# Nanobody mutations against an archease domain

The target is an archease domain-containing protein from Methanoregulaceae.

Target sequence: MGFTELSHTADVKIQVSAPTLNALFSDAFEALMQVMYGKDRRGGTRREFTLHADNNESLLVDFLSEVLFISEVDGLVFSRADITICREELHAVLDGEPFDPSRHAGGTEVKGISYSGLSISHDTNGYMLDILLDV

Starting nanobody, numbered sequentially along the chain: QVQLVESGGGLVQPGGSLRLSCAASGIIFSTSSAGWYRQAPGKQRELVARSPPSGFLEYADSVKGRFTISRDNDKSTVYLQMNSLKPEDTAVYYCNIGEKNRDGYGYTASWGQGTQVTVSS

Predicted complex (target, then binder):
Amino acid sequence: MGFTELSHTADVKIQVSAPTLNALFSDAFEALMQVMYGKDRRGGTRREFTLHADNNESLLVDFLSEVLFISEVDGLVFSRADITICREELHAVLDGEPFDPSRHAGGTEVKGISYSGLSISHDTNGYMLDILLDV
Amino acid sequence: QVQLVESGGGLVQPGGSLRLSCAASGIIFSTSSAGWYRQAPGKQRELVARSPPSGFLEYADSVKGRFTISRDNDKSTVYLQMNSLKPEDTAVYYCNIGEKNRDGYGYTASWGQGTQVTVSS
């Protein structure tokens, strides 16, 4: 007698390491897009925004949440983010394309970015991030 | 519950102007992203303009220089000033509000009922 594993929604935990804070944010962006839409993402349509937050963890959550929001309401899938972080301000230029079911439908819907378990640590080896995607 | 009421649409000749308003209630407007989208019959809804709570305004290429988005946080209202209107601007215009969830779990996007803009001679 066996058992059957039922399909269920489980959160996705992402770990990122990078030498700089900009690279950490770019890699987190890439992870989010790959989870949602896979690797075949192209450019052609530009979006741009600026964010402010009191610390790096809040700035990251706000950044990824803005990417999620714009992706959802504009129907876009992003392939690249050019990010500049100075003090408490982030400027992002996103490049992407309209959602294409033939290339982007195989991923996972992400409902939000969780503060639960979120940490950014920094030592002589660089930056480390643990973050939870609510799927 | 969130309520979004668009107004200011109508029939106008080419070259004319209209000002759309979207009054929001039941949300924290000052920290929300506010935007205008439009949908012509048989076409997909498209971005016209977006006003984040702070930072850059964003416009569709087809409306740059002719349309201006603005917001009044005290009145919880987002506006779209539409100048130099063309027949291809004919559509139902929808207000969209993106409110960041307080628990950190994403955004809630709310849409208005729409207001018709018709540009014809």

All structures here are modeled, so every effect on binding is a prediction rather than a measurement.

## Candidate 1

How does S33G+P53F affect the starting nanobody?

Result: Computed binding goes down sharply, with no reliable pose. In CDR1, S33 rests against the target's helical F69, while P53 in CDR2 has no consistent partner. Glycine may give up that contact and loosen the loop, but the mutations' effects cannot be separated. The starting design remains the parent.

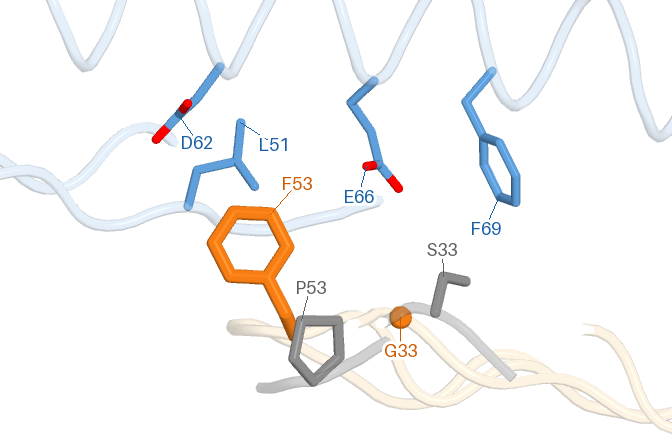
S33G+P53F near target E66 and F69, with old side chains gray, new ones orange and target residues blue. Throughout, dashed lines are the polar contacts of just the one model drawn; some don't hold up in repeat predictions, and the text doesn't count them.

## Candidate 2

What follows from R50Y+F56N in CDR2?

Result: Computed binding falls steeply, and placement becomes uncertain. The parent's R50, though near the like-charged target R47, touches I70 and forms a salt bridge with D74. Binder F56 lies against target E48. Losing both a charge pair and an aromatic surface plausibly explains the fall.

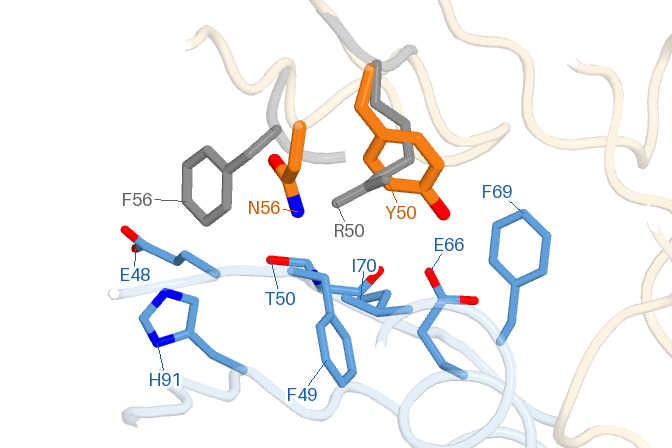
R50Y+F56N beside target E48, F49, F69 and I70.

## Candidate 3

What does S33G+P53F+G98Y do?

Result: Again, computed binding goes far down without a dependable pose. G98 in CDR3 only grazes target F69, and a tyrosine there fails to rescue the pair from candidate 1.

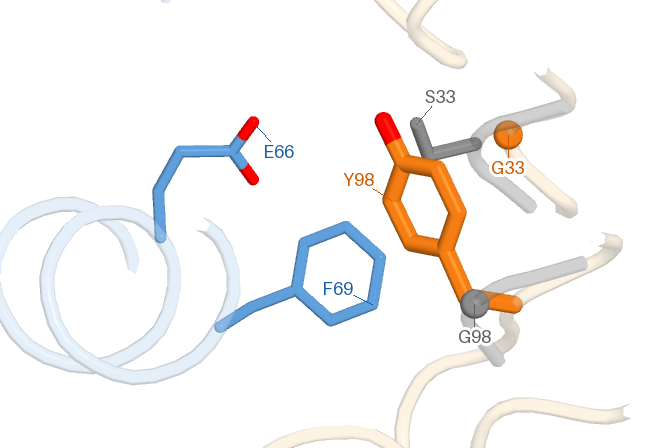
G98Y and S33G near target E66 and F69.

## Candidate 4

How does F56Y+K100L+G104Y fare?

Result: Computed binding drops heavily, and docking is unresolved. Leucine cannot reproduce K100's salt bridge to target D62, a plausible cost. Tyrosine also adds bulk where G104 skims target I113, S114 and Y115, and a hydroxyl where F56 meets target E48, so the cause stays open.

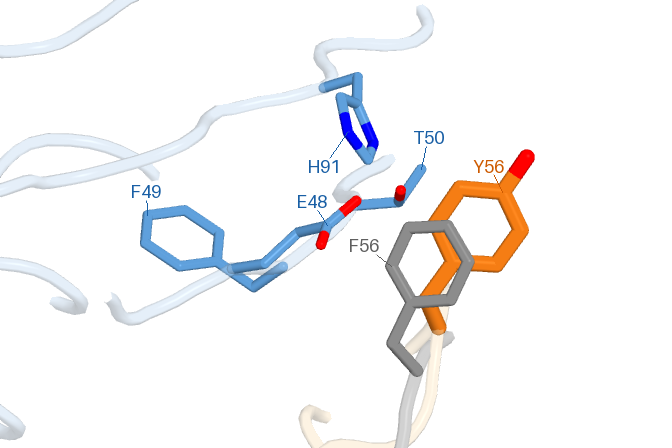
F56Y beside target E48, F49 and T50.

## Candidate 5

What happens with S33T+R50Q?

Result: Computed binding goes down a long way, leaving no trustworthy pose. Glutamine is polar but lacks the charge R50 offers target D74. Threonine's branch might also crowd target F69.

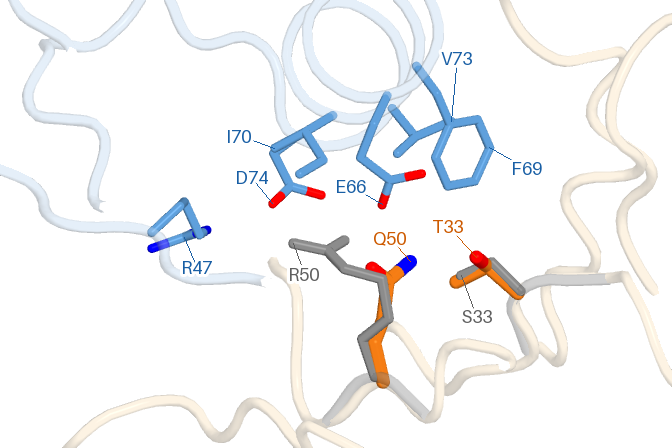
S33T+R50Q near target F69, I70 and D74.

## Candidate 6

Where does E58N+Y105L+Y107N take computed binding?

Result: Far down, with the complex poorly defined. The parent's E58 forms a salt bridge with target R47 and a hydrogen bond to E48's backbone. In CDR3, Y105 touches target D134, while Y107 meets S65 and F69 and hydrogen-bonds to E66. Removing the charge or either ring could be responsible.

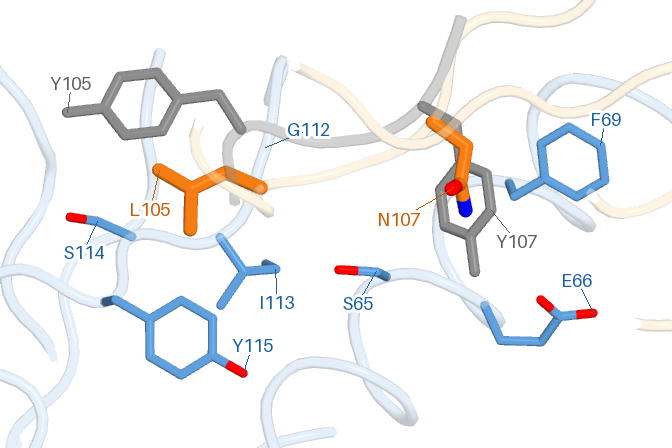
Y105L and Y107N near target E66, F69 and Y115.

## Candidate 7

What is the effect of Y105H+Y107H?

Result: Computed binding goes up, making this the new parent. H107 keeps a ring against target F69 but loses the S65 and E66 contacts. H105 gives up target D134 and merely brushes Y115, while binder F56 gains target T50. These contacts do not clearly explain the gain.

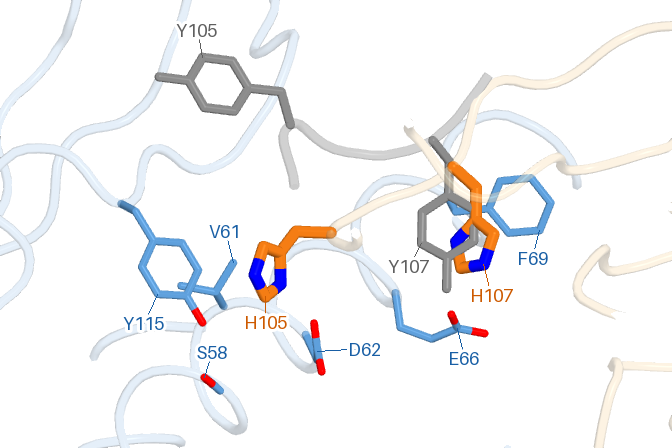
Y105H+Y107H near target E66, F69 and Y115.

## Candidate 8

How does this parent respond to H105W+A109W?

Result: Computed binding goes down sharply, and no pose is convincing. H105 lies lightly against target Y115, and A109 against F69, E72 and V73. Two bulky tryptophans may exceed the space available.

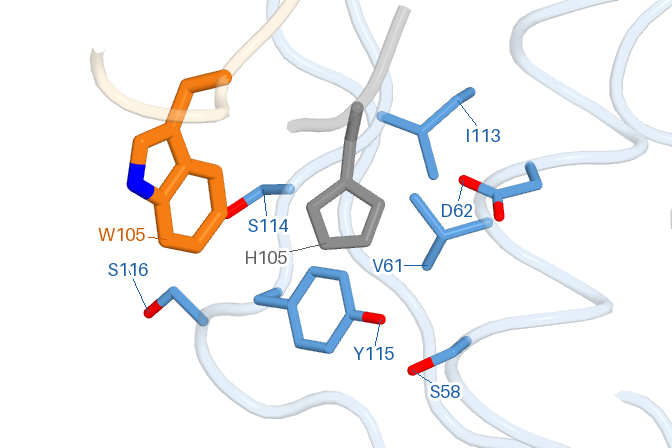
H105W near target V61, S114 and Y115.

## Candidate 9

What comes of P52L+P53F+H107F?

Result: Computed binding rises, and this candidate becomes the parent. Neither proline had a lasting contact. In a shifted pose, L52 nestles among target F49, E66, F69 and I70. F53 lies against E66 and F69, its backbone hydrogen-bonding to E66, and F107 extends its reach from F69 to L68 and E72.

Binder S54 also gains hydrogen bonds to target E66, and H105 meets D134, although binder E58 no longer rests against R47. Fuller hydrophobic coverage of the helix probably helps, but no single mutation can take credit. P53F is evidently tolerated in this setting.

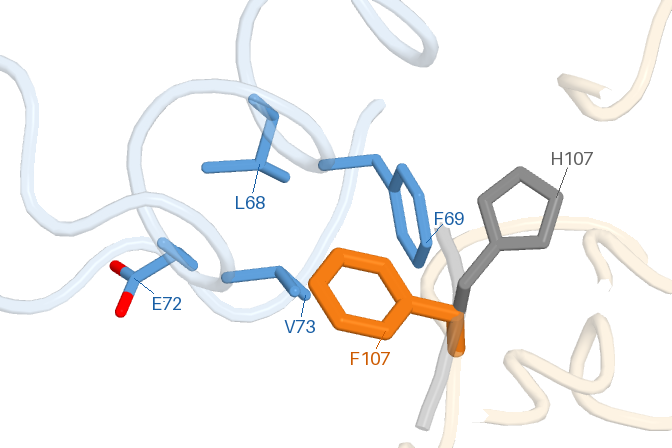
H107F beside target L68, F69, E72 and V73.

## Candidate 10

How does S33V+R50M compare with the parent?

Result: Computed binding goes far down, with no settled placement. Methionine could mimic R50's nonpolar contact, now with target F69, but not its salt bridge to D74. Valine adds a branch beside F69. Every R50 replacement fares badly, though each comes with another mutation.

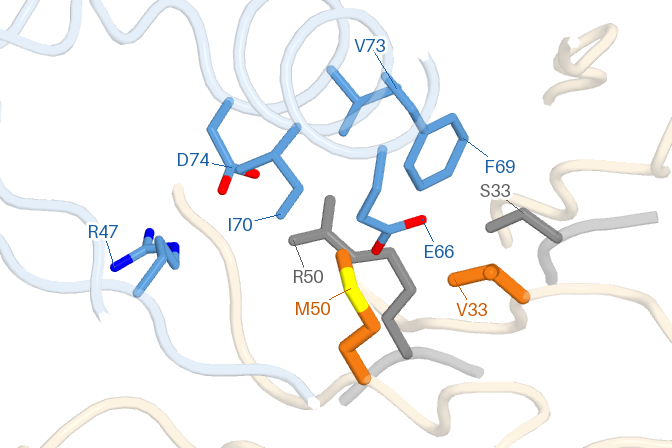
S33V+R50M near target R47, F69 and D74.

## Candidate 11

What does L52R+F56M+A109G change?

Result: Computed binding plunges, and the pose is in doubt. Arginine brings charge to L52's largely hydrophobic site, a likely penalty. Methionine replaces F56's ring along target strand residues E48, F49 and T50, and glycine removes A109's methyl near target V73.

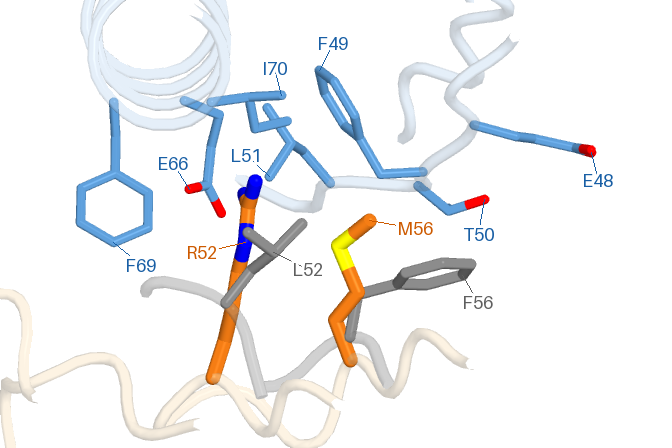
L52R and F56M near target F49, T50 and I70.

## Candidate 12

How does N96Q+G104A in CDR3 turn out?

Result: Computed binding holds about level, so the parent stays. N96 only skims target F69 and V73, whereas the longer Q96 settles against V73. Like the glycine, A104 makes only glancing contact around target I113. Binder H105 loses D134, perhaps offsetting any gain.

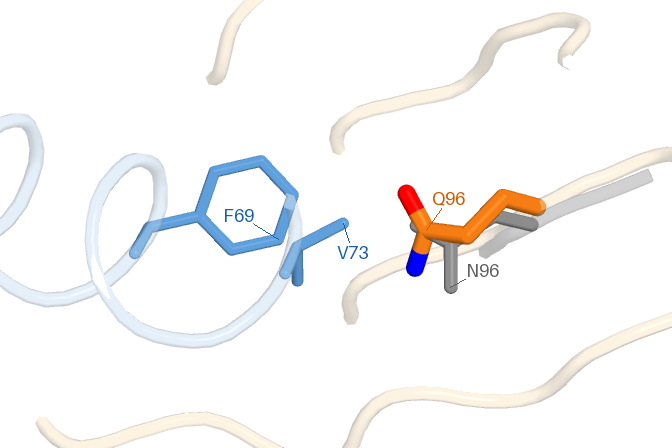
N96Q beside target F69 and V73.

## Candidate 13

What happens with S33F+H105S?

Result: Computed binding goes down greatly. F33 still touches target F69, but binder L52 loses that contact, suggesting competition for space. S105 stays against target D134 without H105's hydrogen bond to it or its contact with S114. New contacts from binder S54 to target L51 and from A109 to F69 do not compensate.

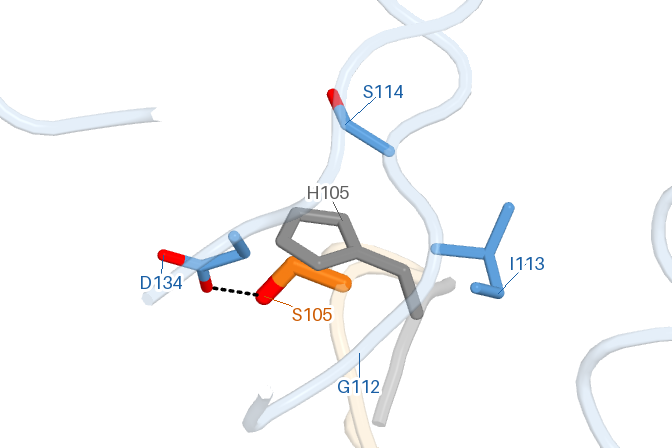
H105S near target I113, S114 and D134.

## Candidate 14

What follows from F56Y+F107G?

Result: Computed binding goes down. Y56 preserves the contacts with target E48, F49 and T50, so the likelier cause is G107, which abandons L68 and F69 and only brushes E72 and K111. Binder H105 also loses target S114. New hydrogen bonds from binder S54 and G104 to the target backbone are not enough.

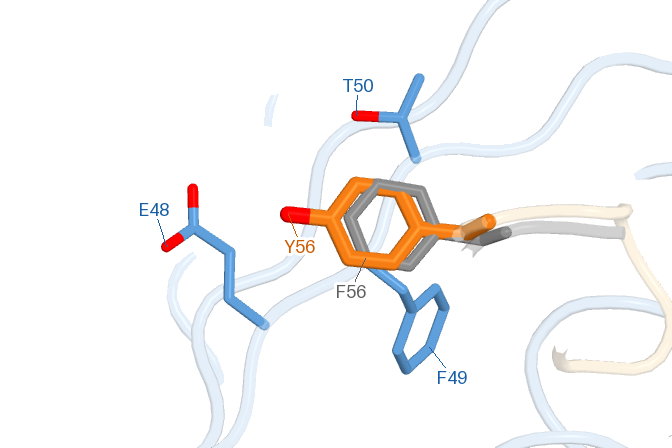
F56Y beside target E48, F49 and T50.

## Candidate 15

How does S33A+G104L fare?

Result: Computed binding goes up, and both mutations are kept. A33 retains the contact with target F69. Where G104 only grazed target I113, L104 forms a backbone-to-backbone hydrogen bond with it and leans against D134. Binder H105 trades target S114 and D134 for V61 and Y115. Glycine made the same hydrogen bond in candidate 14, so leucine's contribution may lie in side-chain contact, though A33 could share the credit.

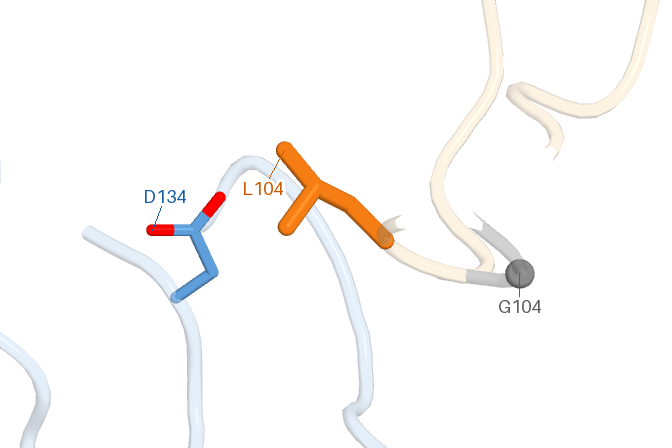
G104L beside target D134.

## The best design

Candidate 15 is best overall, carrying S33A+P52L+P53F+G104L+Y105H+Y107F. Its computed binding is far above the start's, and its interface is confidently modeled.

Final sequence: QVQLVESGGGLVQPGGSLRLSCAASGIIFSTSAAGWYRQAPGKQRELVARSLFSGFLEYADSVKGRFTISRDNDKSTVYLQMNSLKPEDTAVYYCNIGEKNRDLHGFTASWGQGTQVTVSS

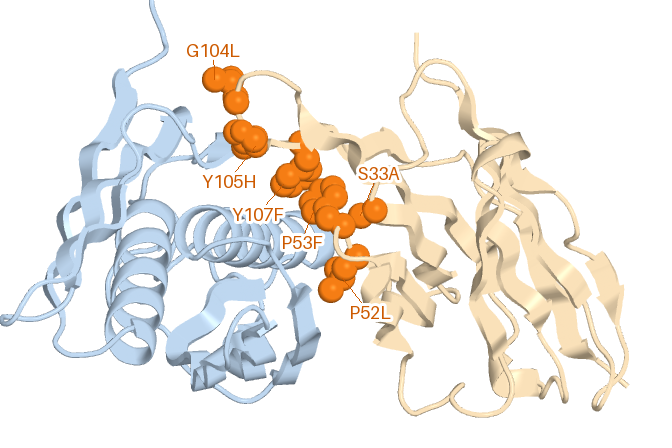
The final complex, with the target pale blue, the binder pale orange and mutated side chains as orange spheres.

## What the target wants

The predictions favor hydrophobic coverage of the target helix around F69, using binder L52, F53 and an aromatic ring at 107, with a small alanine at 33. Binder F56 covers the neighboring strand, while framework Y37 and W111 cover target V73. In CDR3, L104 and H105 reach target I113, D134, V61 and Y115.

They also favor polar partners for the helix's acidic residues: binder R50 and Y37 for D74, K100 for D62, and S54 and the F53 backbone for E66.

Computed binding goes down in candidates that remove the charge at binder 50 or 100, strip the ring from 56 or 107, put arginine at 52, add tryptophans at 105 and 109, or place glycine, branched or bulky residues at 33. These are changes to avoid, though each is tested only alongside others.